Tuning an antibody Fv against a Chryseobacterium endonuclease domain protein

The target was a homing endonuclease LAGLIDADG domain-containing protein from Chryseobacterium sp., possibly a single domain of it: MIAFLHTHPNDYIDSDGNFRIGFKIFSPADVIYFNQLVKQAHQNGIPLTNIYAVMVSSKGTYQIRFTGNVNQIKTAYANTKKEYNEMYKKYFVKYKDRSDELNFLKFIDEYMYVKGVSLVKMNDNGTFTTKTLNADKTEVVGSDCP

The starting binder was an antibody Fv made of a VH and a VL chain: VH: EVQLQQSGPVLVKPGASVKISCKASGYTFTDYALHWVRQSNGKSLEWIGRIDPDDGETSYKHNFKDKASLTVDKSSSTAYMELHSLTSEDSAVYYCARGEFEYWGQGTTLTVSS VL: QAVVTQESALTTSPGETVTLTCRSSTGADEVLLFANWVQEKPDHLFTGLIAGTSNRVPGVPARFSGSLIGDKAALTITGAQTEDEAIYFCALSYKLSDVFGGGTKLTVL

The two are predicted to dock like this:
């Protein structure tokens, strides 16, 4: 089992006095790093179901897991981590009235062209819910897992 | 299809409080913020505030911060607005609206009469 | 604290193209992010038309479009129809708030 733990702060004022958004869900950089781990696991013969990332925020605990085909492991990107971070900030500001889950899932799909990565919420009762976009990509659909 | 069903009209005396409900259906309740907006007779729309249904986080227009309290019940997909210390100037039709104002409730008429 | 200004009334005819505008006054401490357009028909029937400045809400006729023109948001109705007679509000979205304009009464004769 290969995992990493990550935490995201709440919104804050940085040392220069600038307002900063503390994301409550995975960032583009987290997804890029995760896919690098998935590629390494595949190259070393480690089952891809063993690879996951965990992040903790004030909105809950989330995982990302690889549930796609091997040919969907994306490690080459059109933009740098810094460029994706700036696009992601603007996206969350623009869509302030959408959930973080919806914004995340749409961003990685529409801007990063990432496939095969699933978002999982760890519920308070110890169960897990896999979060995906519906067919027209307008809402998040949950599927419970024991 | 997305629907927002609000509670019925309310008549109250000055100084009272009232709680208006907005029941959402046809979408995942936690995907979009819910806004509250009022329309006084012969006036434009006033934005009151919004609530994030996932964690209950709220934002209010400054002049409504002590007037309105927004809450949600995720289990019933219902948002609530409680209005405090009512005066005749609070008489209006109150609406809930989803996200970027794509879908609106039918409105709740509030009459504050002595 | 922003004031959002719209035309109070416009008159058009069936088949004509009409553009409604929406602008923020000065003095806002928040940066304008985008505009949303909402239609009010008789008996307080509100429906969203345009979200995020230019995104047509599902089910809204293609004759409705949104854009930015300079410092103004614009709603354009290309080939107005008699059922388009209504009051049109814009909401300017800011980081921590939303502000509605006074509404434009569109008459289609």
């Amino acid at each position: 089992m290969i995992a990493f733990l990550h935490t995201h702060p709440n919104d804050y004022i940085d040392s220069d006095g600038n307002f900063r958004i503390g994301f409550k869900i995975f960032s583009p950089a987290d997804v890029i790093y995760f896919n690098q781990l998935v590629k390494q696991a595949h190259q070393n013969g480690i089952p891809l179901t063993n690879i996951y990332a965990v992040m903790v925020s004030s909105k809950g605990t989330y995982q990302i897991r690889f549930t796609g085909n091997v040919n969907q492991i994306k490690t080459a990107y059109a933009n740098t981590k810094k460029e994706y971070n700036e696009m992601y900030k603007k996206y969350f500001v623009k869509y302030k009235d959408r959930s973080d889950e919806l914004n995340f899932l749409k961003f990685i799909d529409e801007y990063m062209y990432v496939k095969g990565v699933s978002l999982v919420k760890m519920n308070d009762n110890g169960t897990f819910t896999t979060k995906t976009l519906n067919a027209d990509k307008t809402e998040v659909v949950g599927s419970d897992c024991p | 299809e997305v629907q927002l069903q609000q509670s019925g009209p309310v008549l109250v005396k000055p100084g009272a409080s009232v709680k208006i409900s907005c029941k959402a259906s046809g979408y995942t309740f936690t995907d979009y913020a819910l806004h509250w907006v009022r329309q006084s007779n012969g006036k434009s729309l006033e934005w009151i505030g919004r609530i994030d249904p996932d964690d209950g986080e709220t934002s209010y227009k400054h002049n409504f911060k002590d007037k309105a309290s927004l809450t949600v019940d995720k289990s019933s997909s219902t948002a609530y607005m409680e209005l405090h210390s009512l005066t005749s100037e609070d008489s209006a039709v109150y609406y809930c609206a989803r996200g970027e104002f794509e879908y609106w409730g039918q409105g709740t008429t509030l009459t504050v009469s002595s | 604290q922003a004031v959002v200004t719209q035309e109070s009334a416009l008159t058009t005819s069936p088949g004509e193209t009409v553009t409604l505008t929406c602008r923020s006054s000065t003095g806002a401490d928040e940066v304008l992010l985008f505009a949303n357009w909402v239609q009010e028909k008789p008996d307080h029937l509100f429906t969203g038309l345009i979200a995020g400045t230019s995104n047509r809400v599902p089910g809204v006729p293609a004759r409705f479009s949104g854009s930015l023109i300079g410092d103004k948001a614009a709603l354009t109705i290309t080939g107005a129809q008699t059922e388009d007679e209504a009051i049109y509000f814009c909401a300017l979205s800011y980081k921590l708030s939303d502000v509605f304009g006074g509404g434009t009464k569109l008459t289609v004769l």

The site centred on target residues Lys90 to Leu102, where a helix runs into a highly charged loop that includes Lys96, Asp97 and Arg98. Nearby lay the target's Lys59 and its stretch from Thr138 to Val140. Binder residues are labelled VH or VL here, and numbering is sequential along each chain rather than following an antibody scheme.

All structures and effects on binding were computed, judged from how a model rated the predicted interface, and none was measured. Each trial made one replacement in the parent sequence, meaning the best design up to that point.

The first trial made VL p.Asn55Asp in CDR-L2, and the variant was predicted to be a better binder than the parent sequence. Asn55 had only grazed target Tyr95, whereas the aspartate formed a hydrogen bond with it. VH Glu100 also gained packing against target Arg98. A carboxylate is a strong hydrogen bond acceptor, and its charge plausibly suited a patch that also holds target Lys94. The replacement was carried forward.

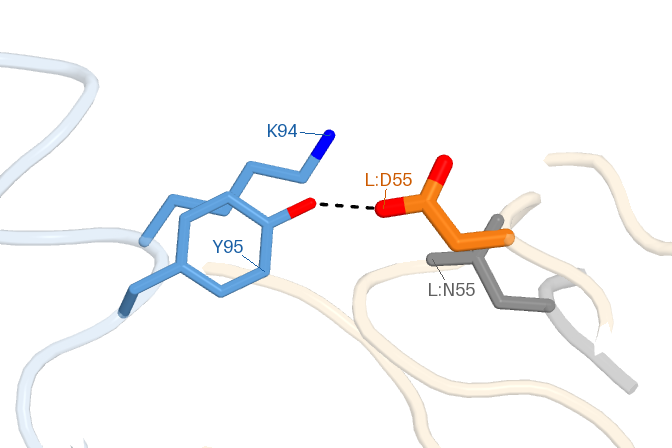
VL p.Asn55Asp beside target Lys94 and Tyr95, with the old side chain in gray, the new one in orange and target residues in blue. In every panel, a dashed line is a polar contact in that particular model; only those that persist from model to model count as bonds in the text.

Following VH p.Asp55Glu in CDR-H2, the target was expected to be bound about as well as by the parent sequence. The aspartate had formed a salt bridge with target Lys59, while the longer glutamate simply rested against that lysine. The bridge may have been worth little, perhaps because VH Asp52 also paired with Lys59. The parent sequence was kept.

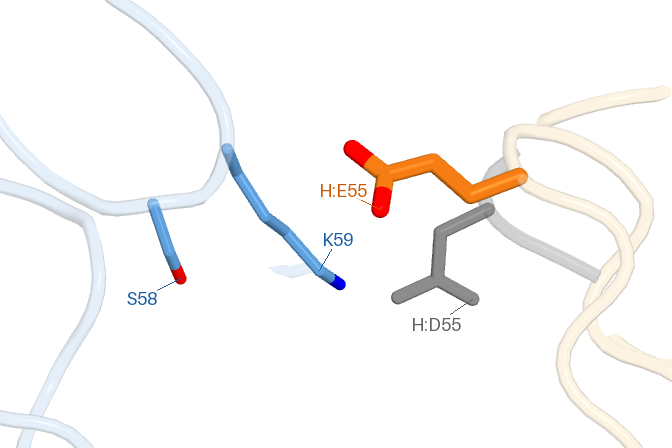
VH p.Asp55Glu with target Ser58 and Lys59.

The VH p.Gly99Asp variant, altered in CDR-H3, probably bound far less strongly, by the model's estimate. Gly99 had sat at the very edge of contact with target Asp97. The variant could not be placed on the target with confidence, so there were no new contacts to read. A likely reason is that aspartate added bulk where glycine had needed almost no room, and brought a negative charge close to another. It was discarded.

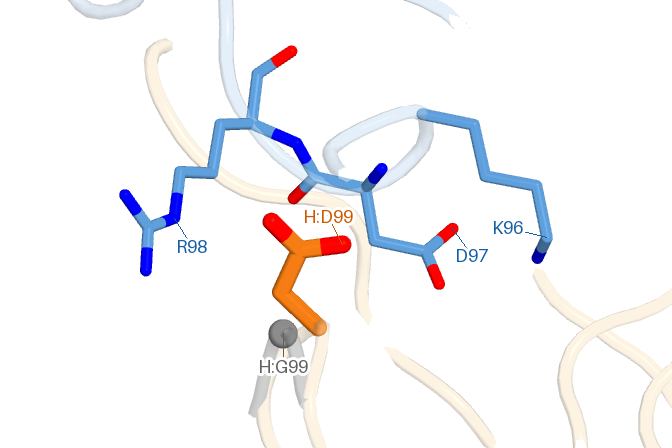
VH p.Gly99Asp laid onto the earlier design's pose, with target Lys96, Asp97 and Arg98.

Per the model, the neighbouring replacement VH p.Glu100Val sharply lowered affinity for the target. Glu100 had lain against target Arg98 and formed a salt bridge with it, despite sitting near the like charge of target Asp97. With valine, no reliable binding arrangement emerged. A short, branched hydrocarbon cannot pair with arginine's charge, which suggests that the bridge mattered much more than any relief from repulsion. The glutamate stayed.

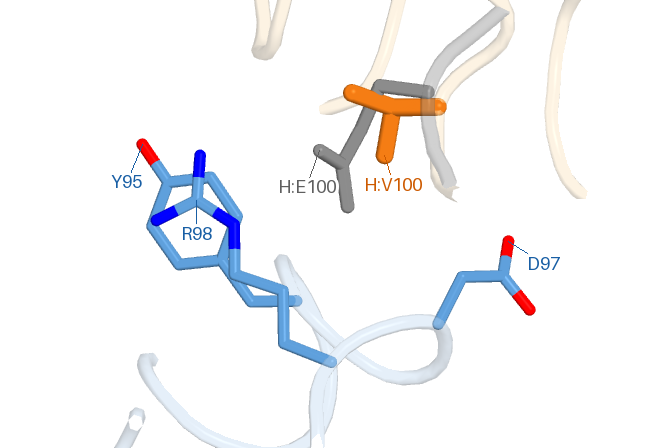
VH p.Glu100Val superimposed on the earlier design's pose, with target Tyr95, Asp97 and Arg98.

Carrying VL p.Ser93Arg in CDR-L3, the binder was predicted to bind worse than the parent sequence. The small serine had made only glancing contact with target Lys96. The arginine formed a hydrogen bond with target Asn79 instead, and the Fv sat differently on the target. A long, positive side chain may have been hard to fit beside Lys96, and the new bond came with a less favorable arrangement overall. The replacement was dropped.

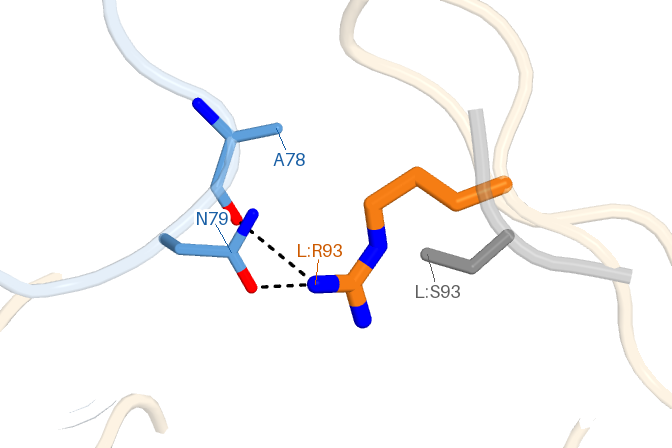
VL p.Ser93Arg with target Ala78 and Asn79, the old binder laid onto the new pose.

The next trial examined VH p.Glu100Asp, and modelled binding was greatly diminished by it. Aspartate kept the negative charge but lost both the salt bridge and the packing with target Arg98, leaving only the unfavorable closeness to target Asp97. Read together with the valine result, this implied that the position needed both charge and reach. Losing a single methylene group was apparently enough to leave the carboxylate short of its partner. The parent sequence was unchanged.

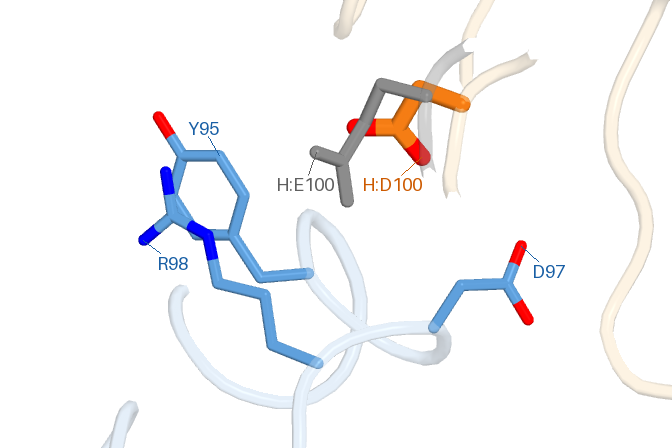
VH p.Glu100Asp with target Tyr95, Asp97 and Arg98.

The VH p.Thr30Val variant, in CDR-H1, was computed to be about as good a binder as the parent sequence. Threonine and valine have nearly the same shape, and each only brushed target Ser99. Next door, VH Asp31 gained a hydrogen bond to Ser99, without a clear benefit. The threonine hydroxyl therefore seemed to do little for the interface, and the replacement was not adopted.

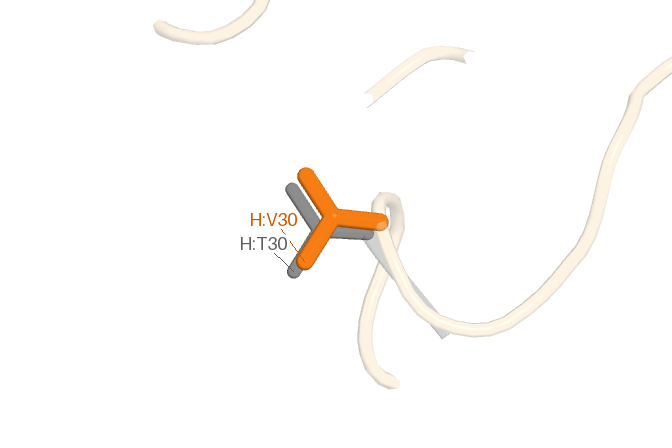
VH p.Thr30Val, with no target residue close enough to be drawn.

After VH p.Tyr27Lys, also in CDR-H1, the target was expected to be bound worse than by the parent sequence. The tyrosine had hardly met target Glu139. The lysine leaned on that residue and hydrogen-bonded to target Thr138, but VH Glu100 lost its packing against target Arg98. An aromatic residue at this position often supports the shape of CDR-H1, so the local gains may have come at the cost of a less well seated binder. Tyr27 was retained.

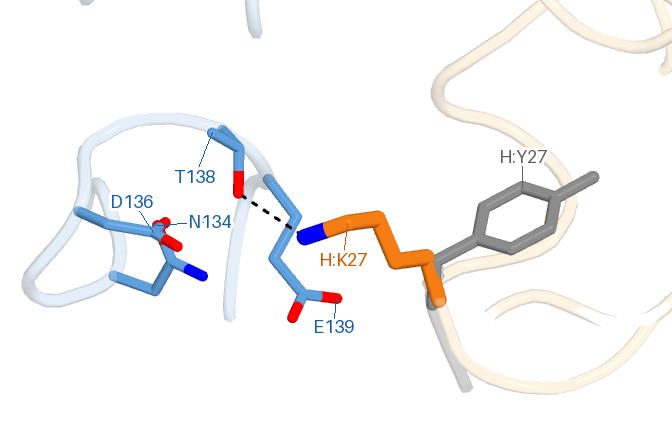
VH p.Tyr27Lys with target Asn134, Asp136, Thr138 and Glu139.

The VH p.His35Asn variant, changed at the end of CDR-H1, probably bound much less strongly in the prediction. His35 had formed a hydrogen bond with target Asp97, and without it the model found no convincing way to seat the Fv. Asparagine can also donate hydrogen bonds, but it is shorter and has no ring. It may have failed to reach Asp97 or to fill the space around it. The histidine was kept.

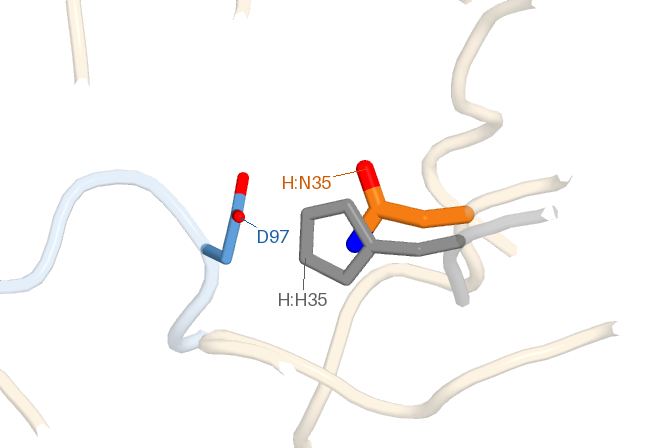
VH p.His35Asn with target Asp97.

According to the model, VH p.Asp55Leu left affinity for the target about the same. Leucine gave up the salt bridge with target Lys59 and packed against the lysine, much as glutamate had done. Since two acidic side chains and a hydrophobic one all fared alike, charge did not appear to be needed at this position. With nothing gained, the parent sequence stood.

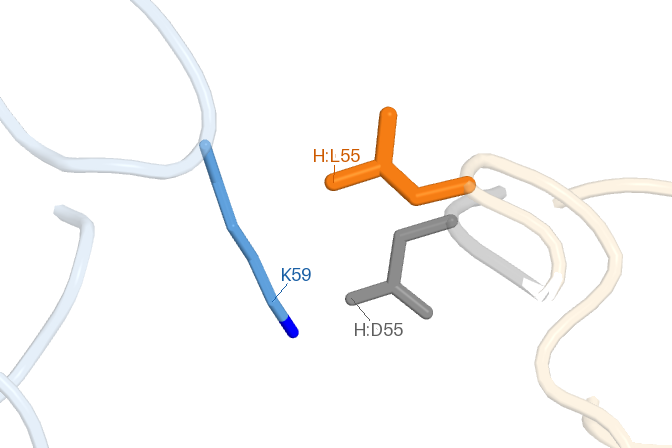
VH p.Asp55Leu with target Lys59.

With VL p.Glu30Asp in CDR-L1, the binder was predicted to bind better than the parent sequence. Neither the glutamate nor the aspartate made lasting contact with the target, and VL Leu33 actually lost its packing against target Val93. The contacts did not explain the gain, although an indirect effect on the loop's shape was possible. The replacement was carried forward alongside VL p.Asn55Asp.

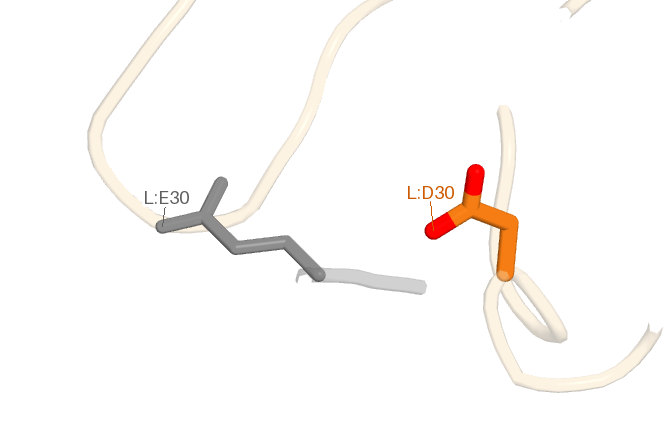
VL p.Glu30Asp, the old binder laid onto the new pose, with no target residue near enough to be drawn.

Another trial looked at VL p.Phe34Tyr in the same loop, and predicted binding was reduced by it. The phenylalanine had lain across target Lys90, Val93 and Lys94, on a helix where valine and the hydrocarbon stems of lysine offer a nonpolar surface. Tyrosine hydrogen-bonded to the backbone of Lys94 and still packed on that residue, but no longer on Lys90 or Val93. VH Glu100 also lost its packing on target Tyr95 and was no longer close to target Asp97. The hydroxyl seemed to have traded broad packing for a polar contact of less value, and the replacement was set aside.

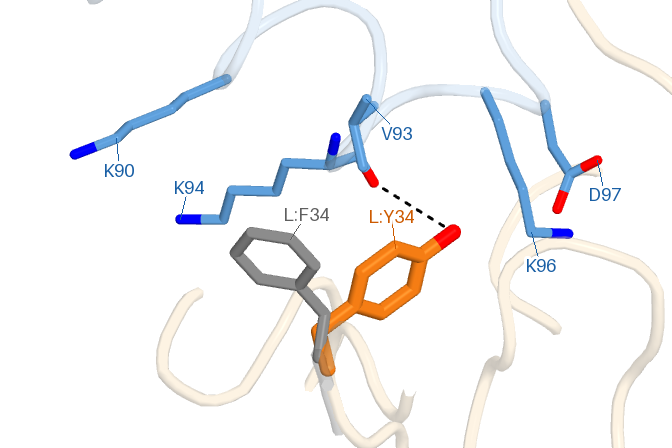
VL p.Phe34Tyr with target Lys90, Val93, Lys94, Lys96 and Asp97.

The VH p.Arg50Gln variant, in CDR-H2, was modelled as a worse binder than the parent sequence. Arg50 had formed a salt bridge with target Asp97, whereas glutamine made hydrogen bonds to target Lys96 and Asp97. Neutral bonds apparently could not stand in for a positive charge, perhaps because the acidic VH Glu100 and VL Asp98 also lay close to Asp97. The arginine stayed.

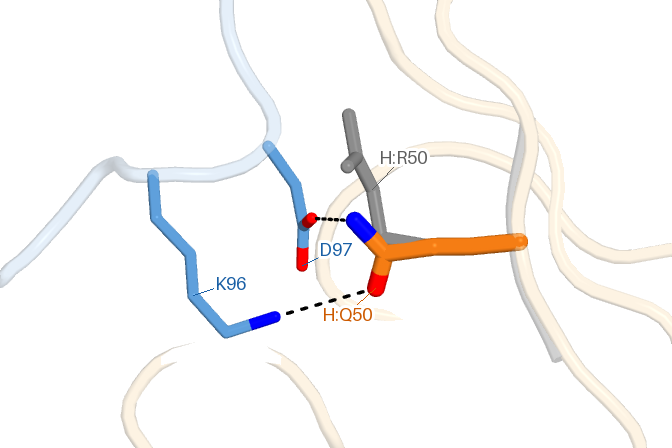
VH p.Arg50Gln with target Lys96 and Asp97.

Following VH p.Tyr32Asn in CDR-H1, the target was expected to be bound far worse than by the parent sequence. The tyrosine had packed against target Arg98 and Leu102 and hydrogen-bonded to the backbone of target Thr138. Asparagine merely skimmed target Asp97 and Arg98. VH Glu100 moved away from Asp97 and lost both its packing and its salt bridge with Arg98, suggesting that the ring had helped hold that pair together. New packing by VH Asp31 on target Leu102 and VL Leu33 on target Val93 did not make up for it, and the replacement was rejected.

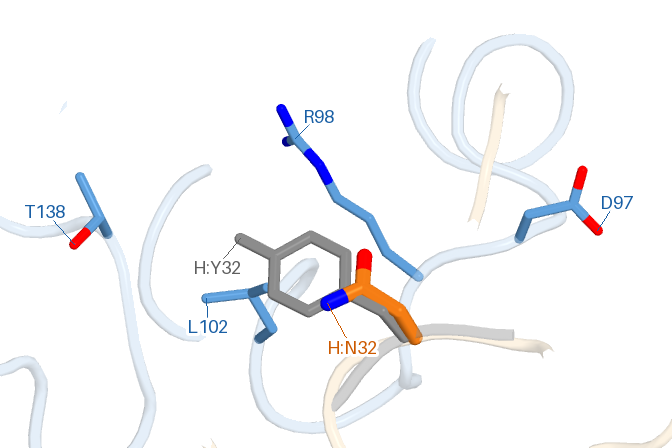
VH p.Tyr32Asn with target Asp97, Arg98, Leu102 and Thr138.

The best design overall carried VL p.Glu30Asp and VL p.Asn55Asp, with VH unchanged: VH: EVQLQQSGPVLVKPGASVKISCKASGYTFTDYALHWVRQSNGKSLEWIGRIDPDDGETSYKHNFKDKASLTVDKSSSTAYMELHSLTSEDSAVYYCARGEFEYWGQGTTLTVSS VL: QAVVTQESALTTSPGETVTLTCRSSTGADDVLLFANWVQEKPDHLFTGLIAGTSDRVPGVPARFSGSLIGDKAALTITGAQTEDEAIYFCALSYKLSDVFGGGTKLTVL

It was predicted to bind better than the starting Fv, with moderate confidence in the modelled interface. In this complex, VL Asp55 formed a salt bridge with target Lys94 as well as its hydrogen bond to Tyr95, and VL Leu32 packed against target Val93.

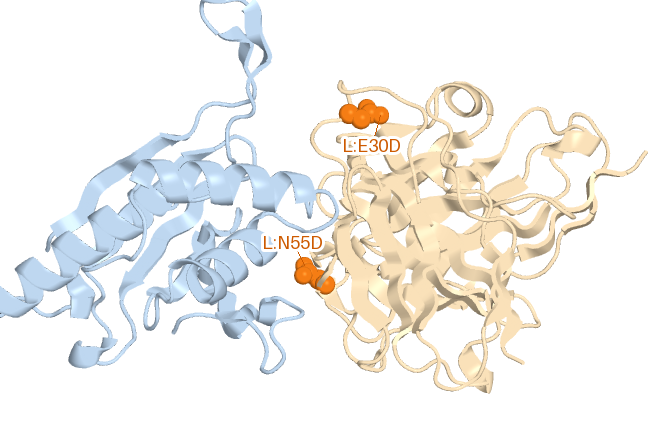
The whole final complex, with the target in pale blue, the binder in pale orange and the side chains that differ from the start as orange spheres.

Taken together, the predictions favored a binder built around target Asp97 and Arg98. For Asp97, they favored a histidine donor at VH 35, a positive arginine at VH 50 and glycine at VH 99. For Arg98, they favored the full reach of glutamate at VH 100 and the ring of tyrosine at VH 32. The target helix was best served by a nonpolar phenylalanine at VL 34, with aspartate at VL 55 facing Lys94 and Tyr95. Aspartate was also preferred at VL 30, for reasons that remained unclear. VH Thr28 and Asp31 held the target's Glu139 and Val140, and VL Asp98 paired with target Lys96, but none of these was varied.

VH 30 and VH 55 tolerated the replacements tried. The predictions argued against shortening or neutralizing the side chains around target Asp97 and Arg98, crowding that aspartate with another acid, and putting long positive residues at VH 27 or VL 93. They also warned against accepting a new hydrogen bond at the price of established packing or a central salt bridge.